# Side-chain changes in a nanobody against a Rosoideae S-protein homolog

The target was an S-protein homolog from Rosoideae.

Target sequence: MNTLATFSLFLLLTLYLVGSSTADYKANIFNNLPGNANLTVHCKSAGSDLGTQTITYLHDFTWTINNILKCDMSWGNVKGNFDIFDPKRDASRCAYGNTCFWRVKEDGLYLFIQEHKRLELQFKWPGKIFA

Starting nanobody, numbered sequentially along the chain: QVQLVESGGGLVQAGGSLRLSCAASGFTISTSAMAWFRRAPGKEREFVAAILVFIGTTYYTDSVKGRFTISRDHAKNTVSLQMNSLRPEDTAVYYCARTNDFDPLTEASSYYYWGQGTRVTVSA

Backbone model:
């Protein structure tokens, strides 16, 4: 076995793995709530507090992140805490353009599933019942 | 303030071509779905074409497939509609529209922002 060829192949594989592990993603949150409601969003990424955004009716906001993104959301008397970005769950689902498109509706949080080309419900609001 | 401004309409003979443009301001189109609708004289507004801007996926009504092409330009913050092999029945006011609610893309009620329209007249 050629030691130089084996060493070169191992080096190439190592560089490939390192290069593929560092990517920024965007998490886009759009307010599609009823009654012109404002959405309050407070996010943290890897323990860092990213602050609070008030997303008004039919507007959006985008975070750039490279790690888990956990957000507290509220509107009216409704509130919840959600994993808005999780690299293990979302890297492949949001791979096109490294962007997760979230749409916040009265019944819960929808994600645009790129492979299926449609919005799909991911989380319901805790304690809220819909007919 | 969100604005959509269409341009490129005009008079053209059947078989001819026009390219419509929609310039967007007050937002970046990359996170939106953008569409063209049209209203012919005496008719309801109808879906023509849509694009999921960031991904580039396109949708067309059957009567324009193979003749019309919707495209986007991230740098200019515009979407365009290339209209080839035009027919008299393509005569209409063409409207650019925006939504961030990606379902359904073919319904006018899904679109929150609209341009003023650009007139296309195709003579026999």
């Amino acid at each position: 076995m050629n030691t130089l060829a084996t060493f070169s192949l191992f080096l190439l594989l190592t560089l490939y793995l390192v290069g593929s592990s560092t990517a920024d993603y965007k998490a886009n949150i759009f307010n599609n709530l009823p009654g012109n409601a404002n959405l309050t969003v407070h996010c943290k990424s890897a323990g860092s507090d990213l602050g609070t955004q008030t997303i008004t009716y039919l507007h959006d906001f985008t975070w750039t992140i490279n790690n888990i993104l956990k957000c507290d959301m509220s509107w009216g008397n409704v509130k919840g805490n959600f994993d808005i970005f999780d690299p293990k769950r979302d890297a492949s689902r949001c791979a096109y353009g490294n962007t997760c498109f979230w749409r916040v509706k009265e019944d819960g949080l929808y994600l645009f599933i790129q492979e299926h080309k449609r919005l799909e419900l991911q989380f319901k609001w805790p304690g809220k019942i819909f007919a | 303030q969100v604005q959509l401004v269409e341009s490129g309409g005009g008079l053209v003979q059947a078989g001819g071509s026009l390219r419509l443009s929609c310039a967007a301001s007050g937002f970046t189109i990359s996170t939106s779905a953008m569409a063209w609708f049209r209203r012919a004289p005496g008719k309801e507004r109808e879906f023509v074409a849509a694009i999921l801007v960031f991904i580039g996926t396109t949708y067309y009504t059957d009567s324009v497939k193979g003749r019309f092409t919707i495209s986007r330009d991230h740098a200019k913050n515009t979407v365009s509609l290339q209209m080839n092999s035009l027919r008299p029945e393509d005569t209409a006011v063409y409207y650019c529209a925006r939504t961030n609610d990606f379902d359904p893309l073919t319904e006018a009620s899904s679109y929150y922002y609209w341009g003023q329209g650009t007139r296309v007249t195709v003579s026999a």

All structures and outcomes here were computed predictions, with no experimental test behind them.

## T57S/Y59E/P104D

In the binder's CDR2, T57 rested against target K117 and Y59 grazed it, while P104 in CDR3 had no lasting contact. The mutant showed improved predicted binding over the starting design and became the template.

S57 only brushed K117, and neither acidic residue found a steady partner, so the contacts did not explain the gain.

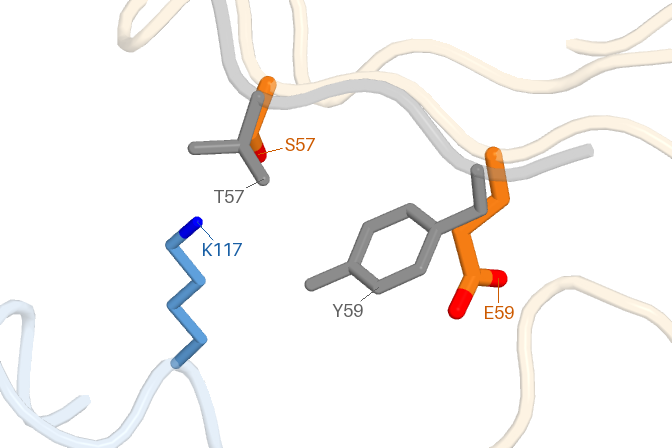
T57S/Y59E near target K117, with old side chains in gray, new ones in orange and the target in blue. In every panel, a dashed line is a polar contact in that particular model; the discussion ignores those that don't recur across predictions.

## F54V/I55N/G56D

In CDR2, F54 lay against target G97, T99 and F101. Binder I55 touched target Y96 and F112, with a backbone hydrogen bond to Y96, and G56 had no partner. The predicted outcome against the template was a loss.

V54 kept only target F101, N55 touched Y96 and hydrogen-bonded to Q114, and D56 engaged nothing. The new polar bond probably could not repay the lost hydrophobic packing.

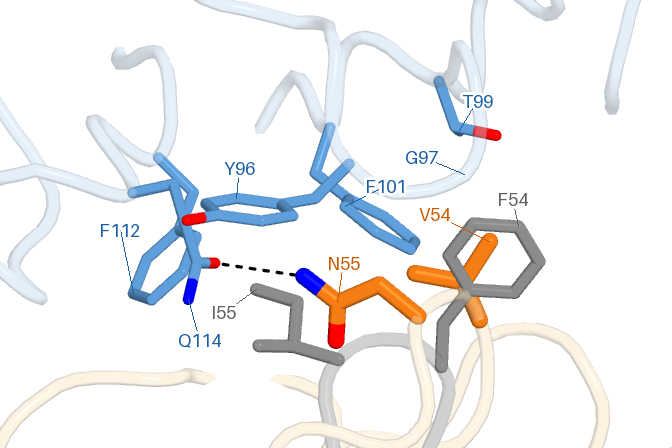
F54V/I55N with target Y96, G97, T99, F101, F112 and Q114.

## G56D

Binder G56, which made no steady contact, was next changed alone. In the model, the mutant appeared to bind about as tightly as the template, and it was not kept.

D56 found no partner, and binder I55 lost its backbone hydrogen bond to target Y96 at little apparent cost. That pointed to positions 54 and 55 as the likely source of the previous loss.

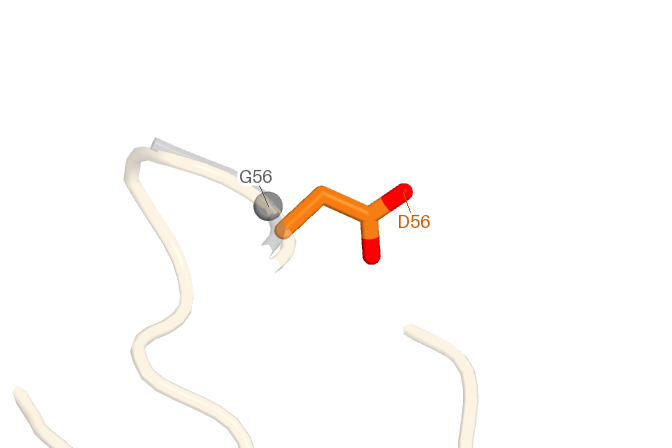
G56D, with no target residue close enough to draw.

## I55F

This change put an aromatic ring where binder I55 had met target Y96 and F112. The binder's predicted hold on the target was far stronger, and the mutant became the template.

F55 kept both neighbors and also reached target F101 and Q114, although the backbone hydrogen bond was absent. The broad ring probably filled this aromatic patch more completely than isoleucine could.

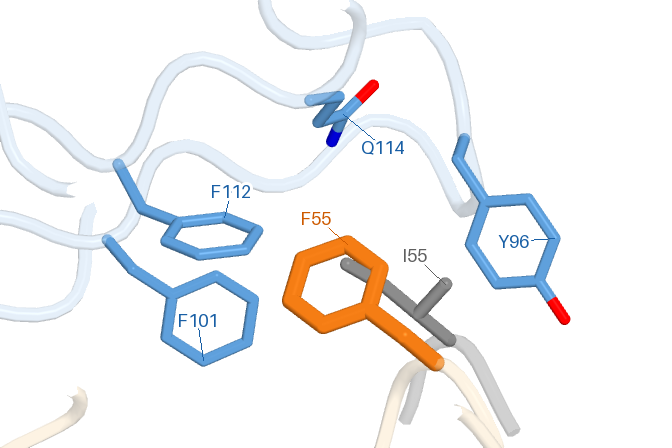
I55F with target Y96, F101, F112 and Q114.

## F55K/D101H

Binder F55 sat among target Y96, F101, F112 and Q114, and D101 in CDR3 formed a salt bridge with target K105. Together, the changes sharply lowered predicted affinity.

The mutant could not be placed reliably on the target. Lysine probably suited the aromatic patch poorly, and histidine lacked the negative charge to pair with K105, but their effects could not be separated.

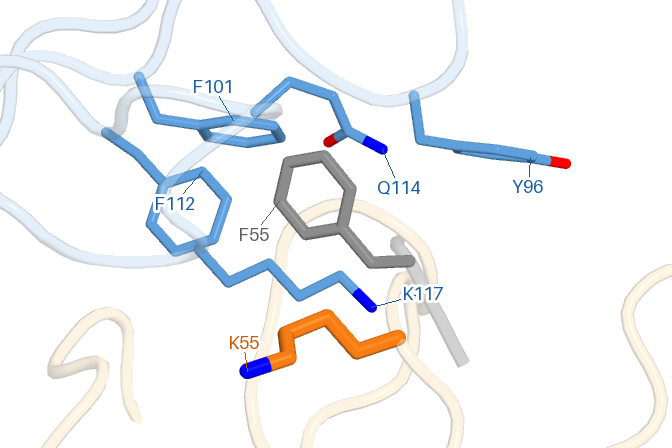
F55K with target Y96, F101, F112, Q114 and K117.

## S30N/N100H

S30 in CDR1 grazed target F101. N100 in CDR3 touched target F30 and hydrogen-bonded to D60 and, through its backbone, R103. With both changes in place, the binder was predicted to roughly match the template, which was retained.

N30 had no lasting contact. H100 kept target F30 and the backbone bond and leaned on R103, but lost D60. Binder F102 left target R103, while binder D103 gained target R118 and a hydrogen bond to the L119 backbone. These trades may have canceled out.

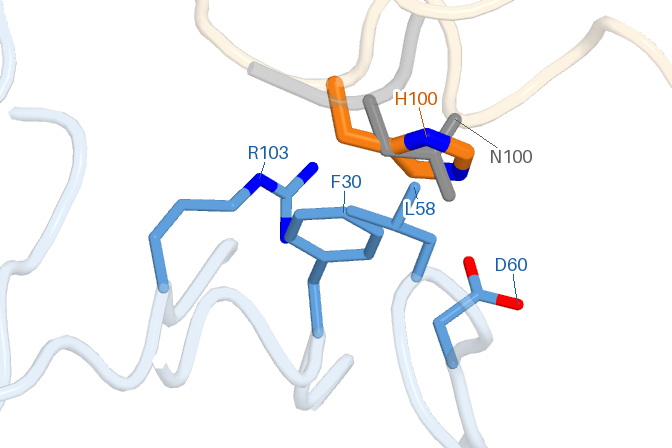
N100H with target F30, L58, D60 and R103.

## F55L

Leucine replaced the binder ring that touched target Y96, F101, F112 and Q114. The mutant showed greatly reduced binding in the prediction.

L55 reached only Y96 and F112, much as isoleucine had. Hydrophobicity alone therefore seemed insufficient here, and the ring's reach and flat face probably mattered.

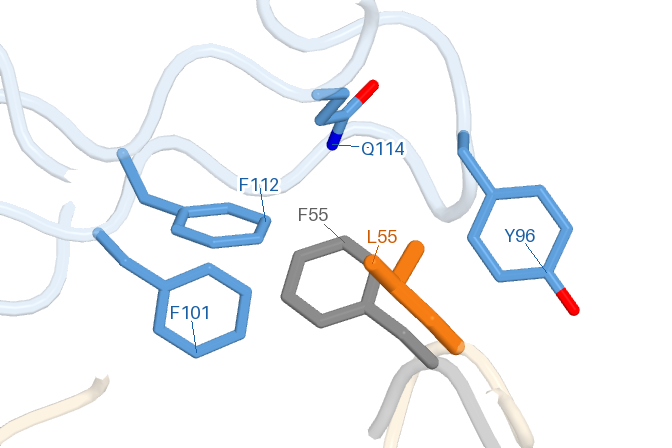
F55L with target Y96, F101, F112 and Q114.

## F54V/N100H

Binder F54 covered target Y96, G97, T99 and F101, while N100 engaged target F30, D60 and R103. Relative to the template, the computed outcome was a large loss.

V54 kept only G97 and F101, whereas H100 retained its predecessor's partners. Binder R98 gained a salt bridge with target D60, but binder T31 and F102 lost contacts with target R103, and L52 with target F112. Since N100H had been tolerated alongside S30N, the smaller side chain at 54 was the likelier cause.

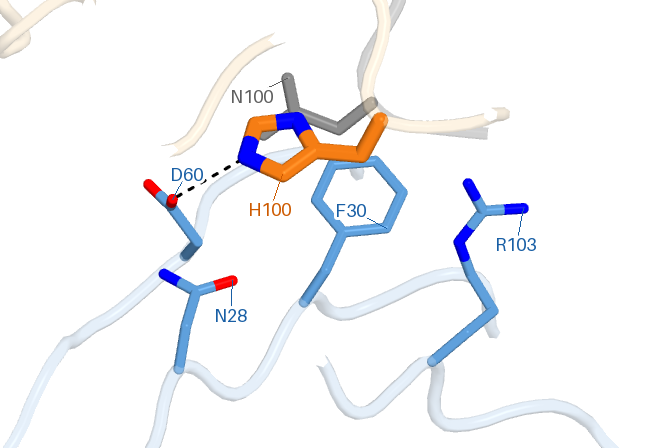
N100H with target N28, F30, D60 and R103.

## F55N/T58D

In CDR2, F55 occupied the target's aromatic patch and T58 had no steady partner. With these changes, the modeled binder appeared to bind far less tightly.

N55 touched only target Y96, and D58 remained unengaged. Binder F54 gained target F112 but gave up G97 and T99, perhaps shifting toward the space the neighboring ring had vacated.

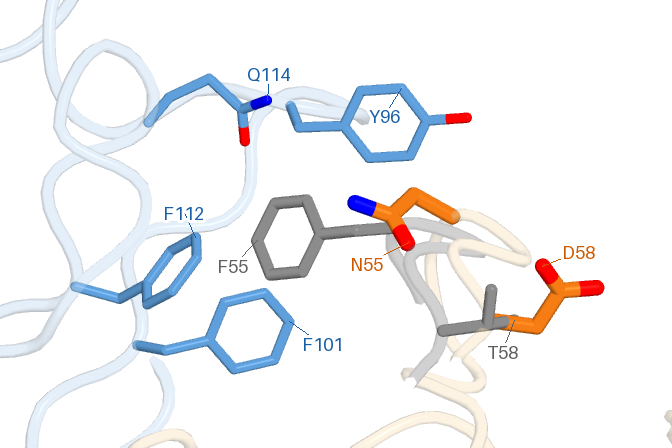
F55N/T58D with target Y96, F101, F112 and Q114.

## F102V

F102 in the binder's CDR3 nestled among target F101, R103, F112 and L119. In the valine mutant, the predicted hold on the target was far weaker.

No dependable binding pose emerged. Valine was probably too short to span those residues, and because it was the sole change, the loss traced to this position.

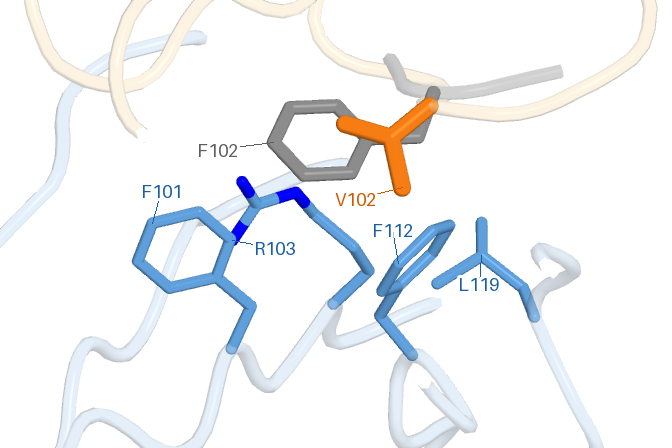
F102V with target F101, R103, F112 and L119.

## F54R

Arginine replaced the binder ring lying across target Y96, G97, T99 and F101. This lowered predicted affinity by a wide margin.

The pose was too uncertain to assign contacts. A flexible, charged side chain was presumably costly to bury against this uncharged surface.

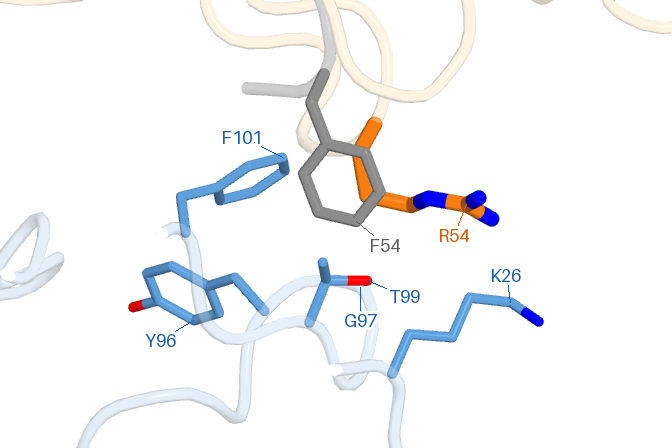
F54R with target K26, Y96, G97, T99 and F101.

## L52F/F54L/F55V

In CDR2, L52 touched target F112, while F54 and F55 covered the surface around target Y96 and F101. With these changes in place, the binder was predicted to fall far short of the template.

F52 added target F101, but L54 kept only T99 and F101, and V55 only Y96, including a backbone hydrogen bond. Binder D103 also lost target L119. A ring at 52 apparently could not substitute for those at 54 and 55.

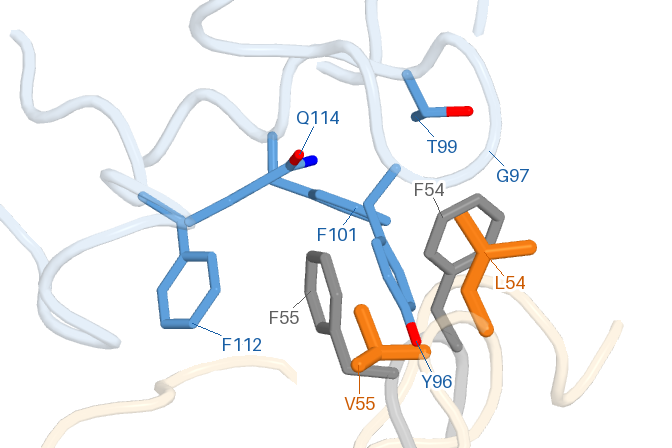
F54L/F55V with target Y96, G97, T99, F101, F112 and Q114.

## T31D/F55V/Y112F

T31 in CDR1 touched target N28 and F101 and hydrogen-bonded to D60 and R103. Binder F55 filled the aromatic patch, and Y112 in CDR3 rested on target L58. The mutant showed much poorer predicted binding.

No reliable pose was found. Losing the ring at 55 was a plausible cause, and D31 may also have repelled target D60, but no change was isolated.

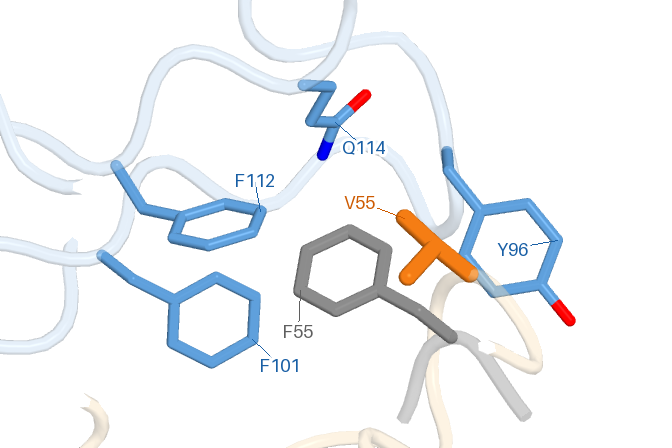
F55V with target Y96, F101, F112 and Q114.

## I29L/F55N

I29 in CDR1 had no steady contact, whereas binder F55 met target Y96, F101, F112 and Q114. The predicted result against the template was a heavy loss.

The binder's placement was uncertain. As in F55N/T58D, a small polar residue at 55 was the main suspect, though I29L could have contributed.

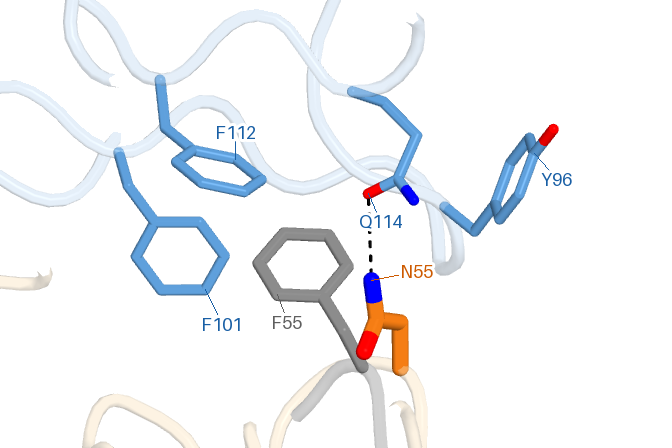
F55N with target Y96, F101, F112 and Q114.

## F27M/T58D

Neither F27 in CDR1 nor T58 in CDR2 touched the target consistently. With both changed, the binder was predicted to bind more tightly, and this mutant became the template.

M27 settled against target H59, binder D103 gained a hydrogen bond to the backbone of target L119, and D58 had no partner. Flexible methionine may have reached a surface the rigid ring could not, although neither change was tested alone.

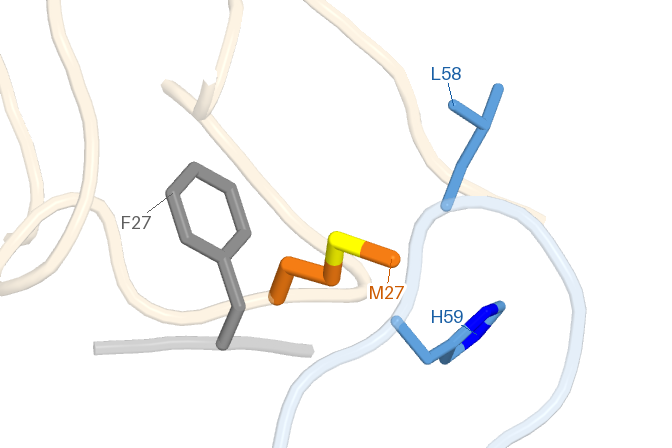
F27M with target L58 and H59.

## N100W/D101W/F102I

In CDR3, N100 engaged target F30, D60 and R103, D101 paired with target K105, and F102 met target F101, R103, F112 and L119. Replacing all three cut the computed affinity steeply.

The model gave no trustworthy pose. Bulky tryptophans may have crowded the interface, and the mutant lacked both the acid at 101 and the ring at 102.

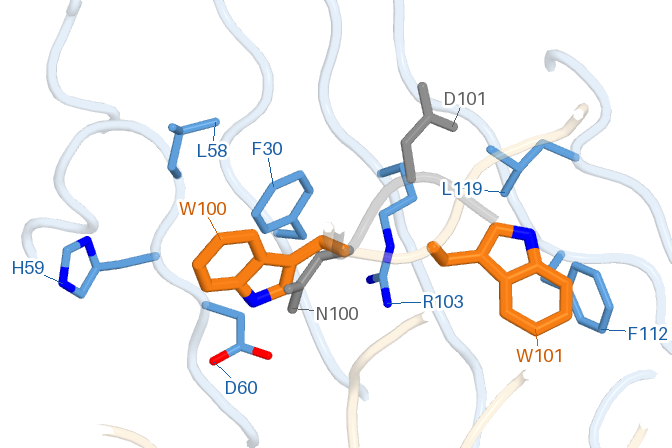
N100W/D101W laid onto the earlier design's pose, with target F30, L58, H59, D60, R103, F112 and L119.

## M27L/Y112M

Binder M27 touched target H59, and binder Y112 rested on target L58 while hydrogen-bonding to N32. The mutant was predicted to underperform the template substantially.

L27 lost H59, and M112 kept L58 without the hydrogen bond. Leucine's shorter reach, the missing tyrosine hydroxyl, or both could have been responsible.

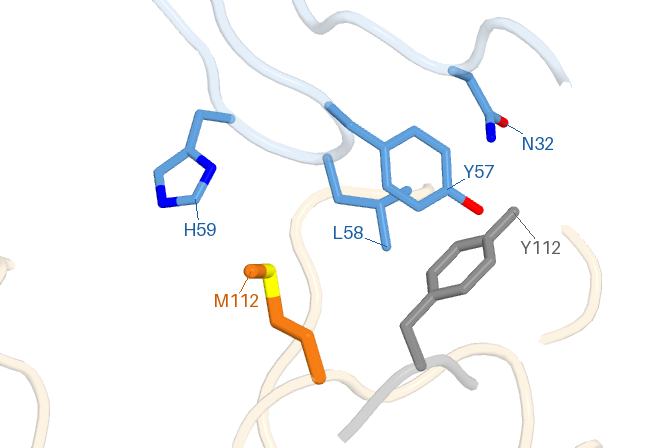
Y112M with target N32, Y57, L58 and H59.

## What the predictions favored

The best design carried F27M/I55F/T57S/T58D/Y59E/P104D and was predicted to bind far better than the starting nanobody.

Final sequence: QVQLVESGGGLVQAGGSLRLSCAASGMTISTSAMAWFRRAPGKEREFVAAILVFFGSDEYTDSVKGRFTISRDHAKNTVSLQMNSLRPEDTAVYYCARTNDFDDLTEASSYYYWGQGTRVTVSA

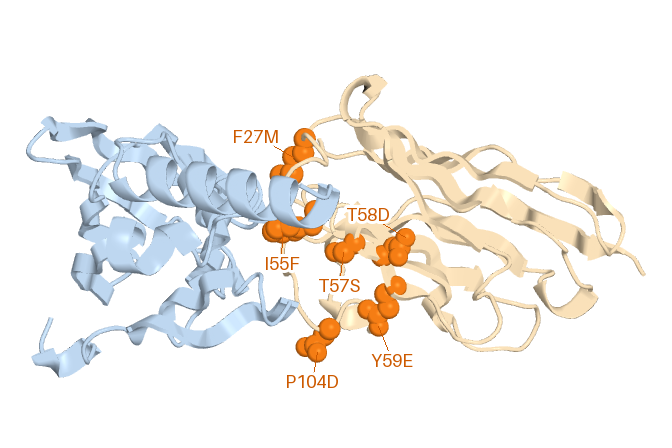
The final complex, with the target in pale blue, the binder in pale orange and side chains that differ from the start as orange spheres.

Above all, the predictions favored phenylalanine at binder positions 54, 55 and 102, gathered around target Y96, F101 and F112. Single changes supported each of these rings, and binder L52 packed beside them.

Around that core, the best design kept polar partners: binder T31 and N100 for target D60 and R103, acidic D101 for target K105, D103 for the target L119 backbone, and Y112 for target N32. Binder M27 added a flexible contact with target H59. None of these was changed alone, so their individual value was less certain.

Acidic residues were tolerated at binder positions 56, 58, 59 and 104, where they made no steady contact. The changes to avoid were those that traded a core ring for an aliphatic, polar or charged side chain, since every mutant that did so had weaker predicted binding.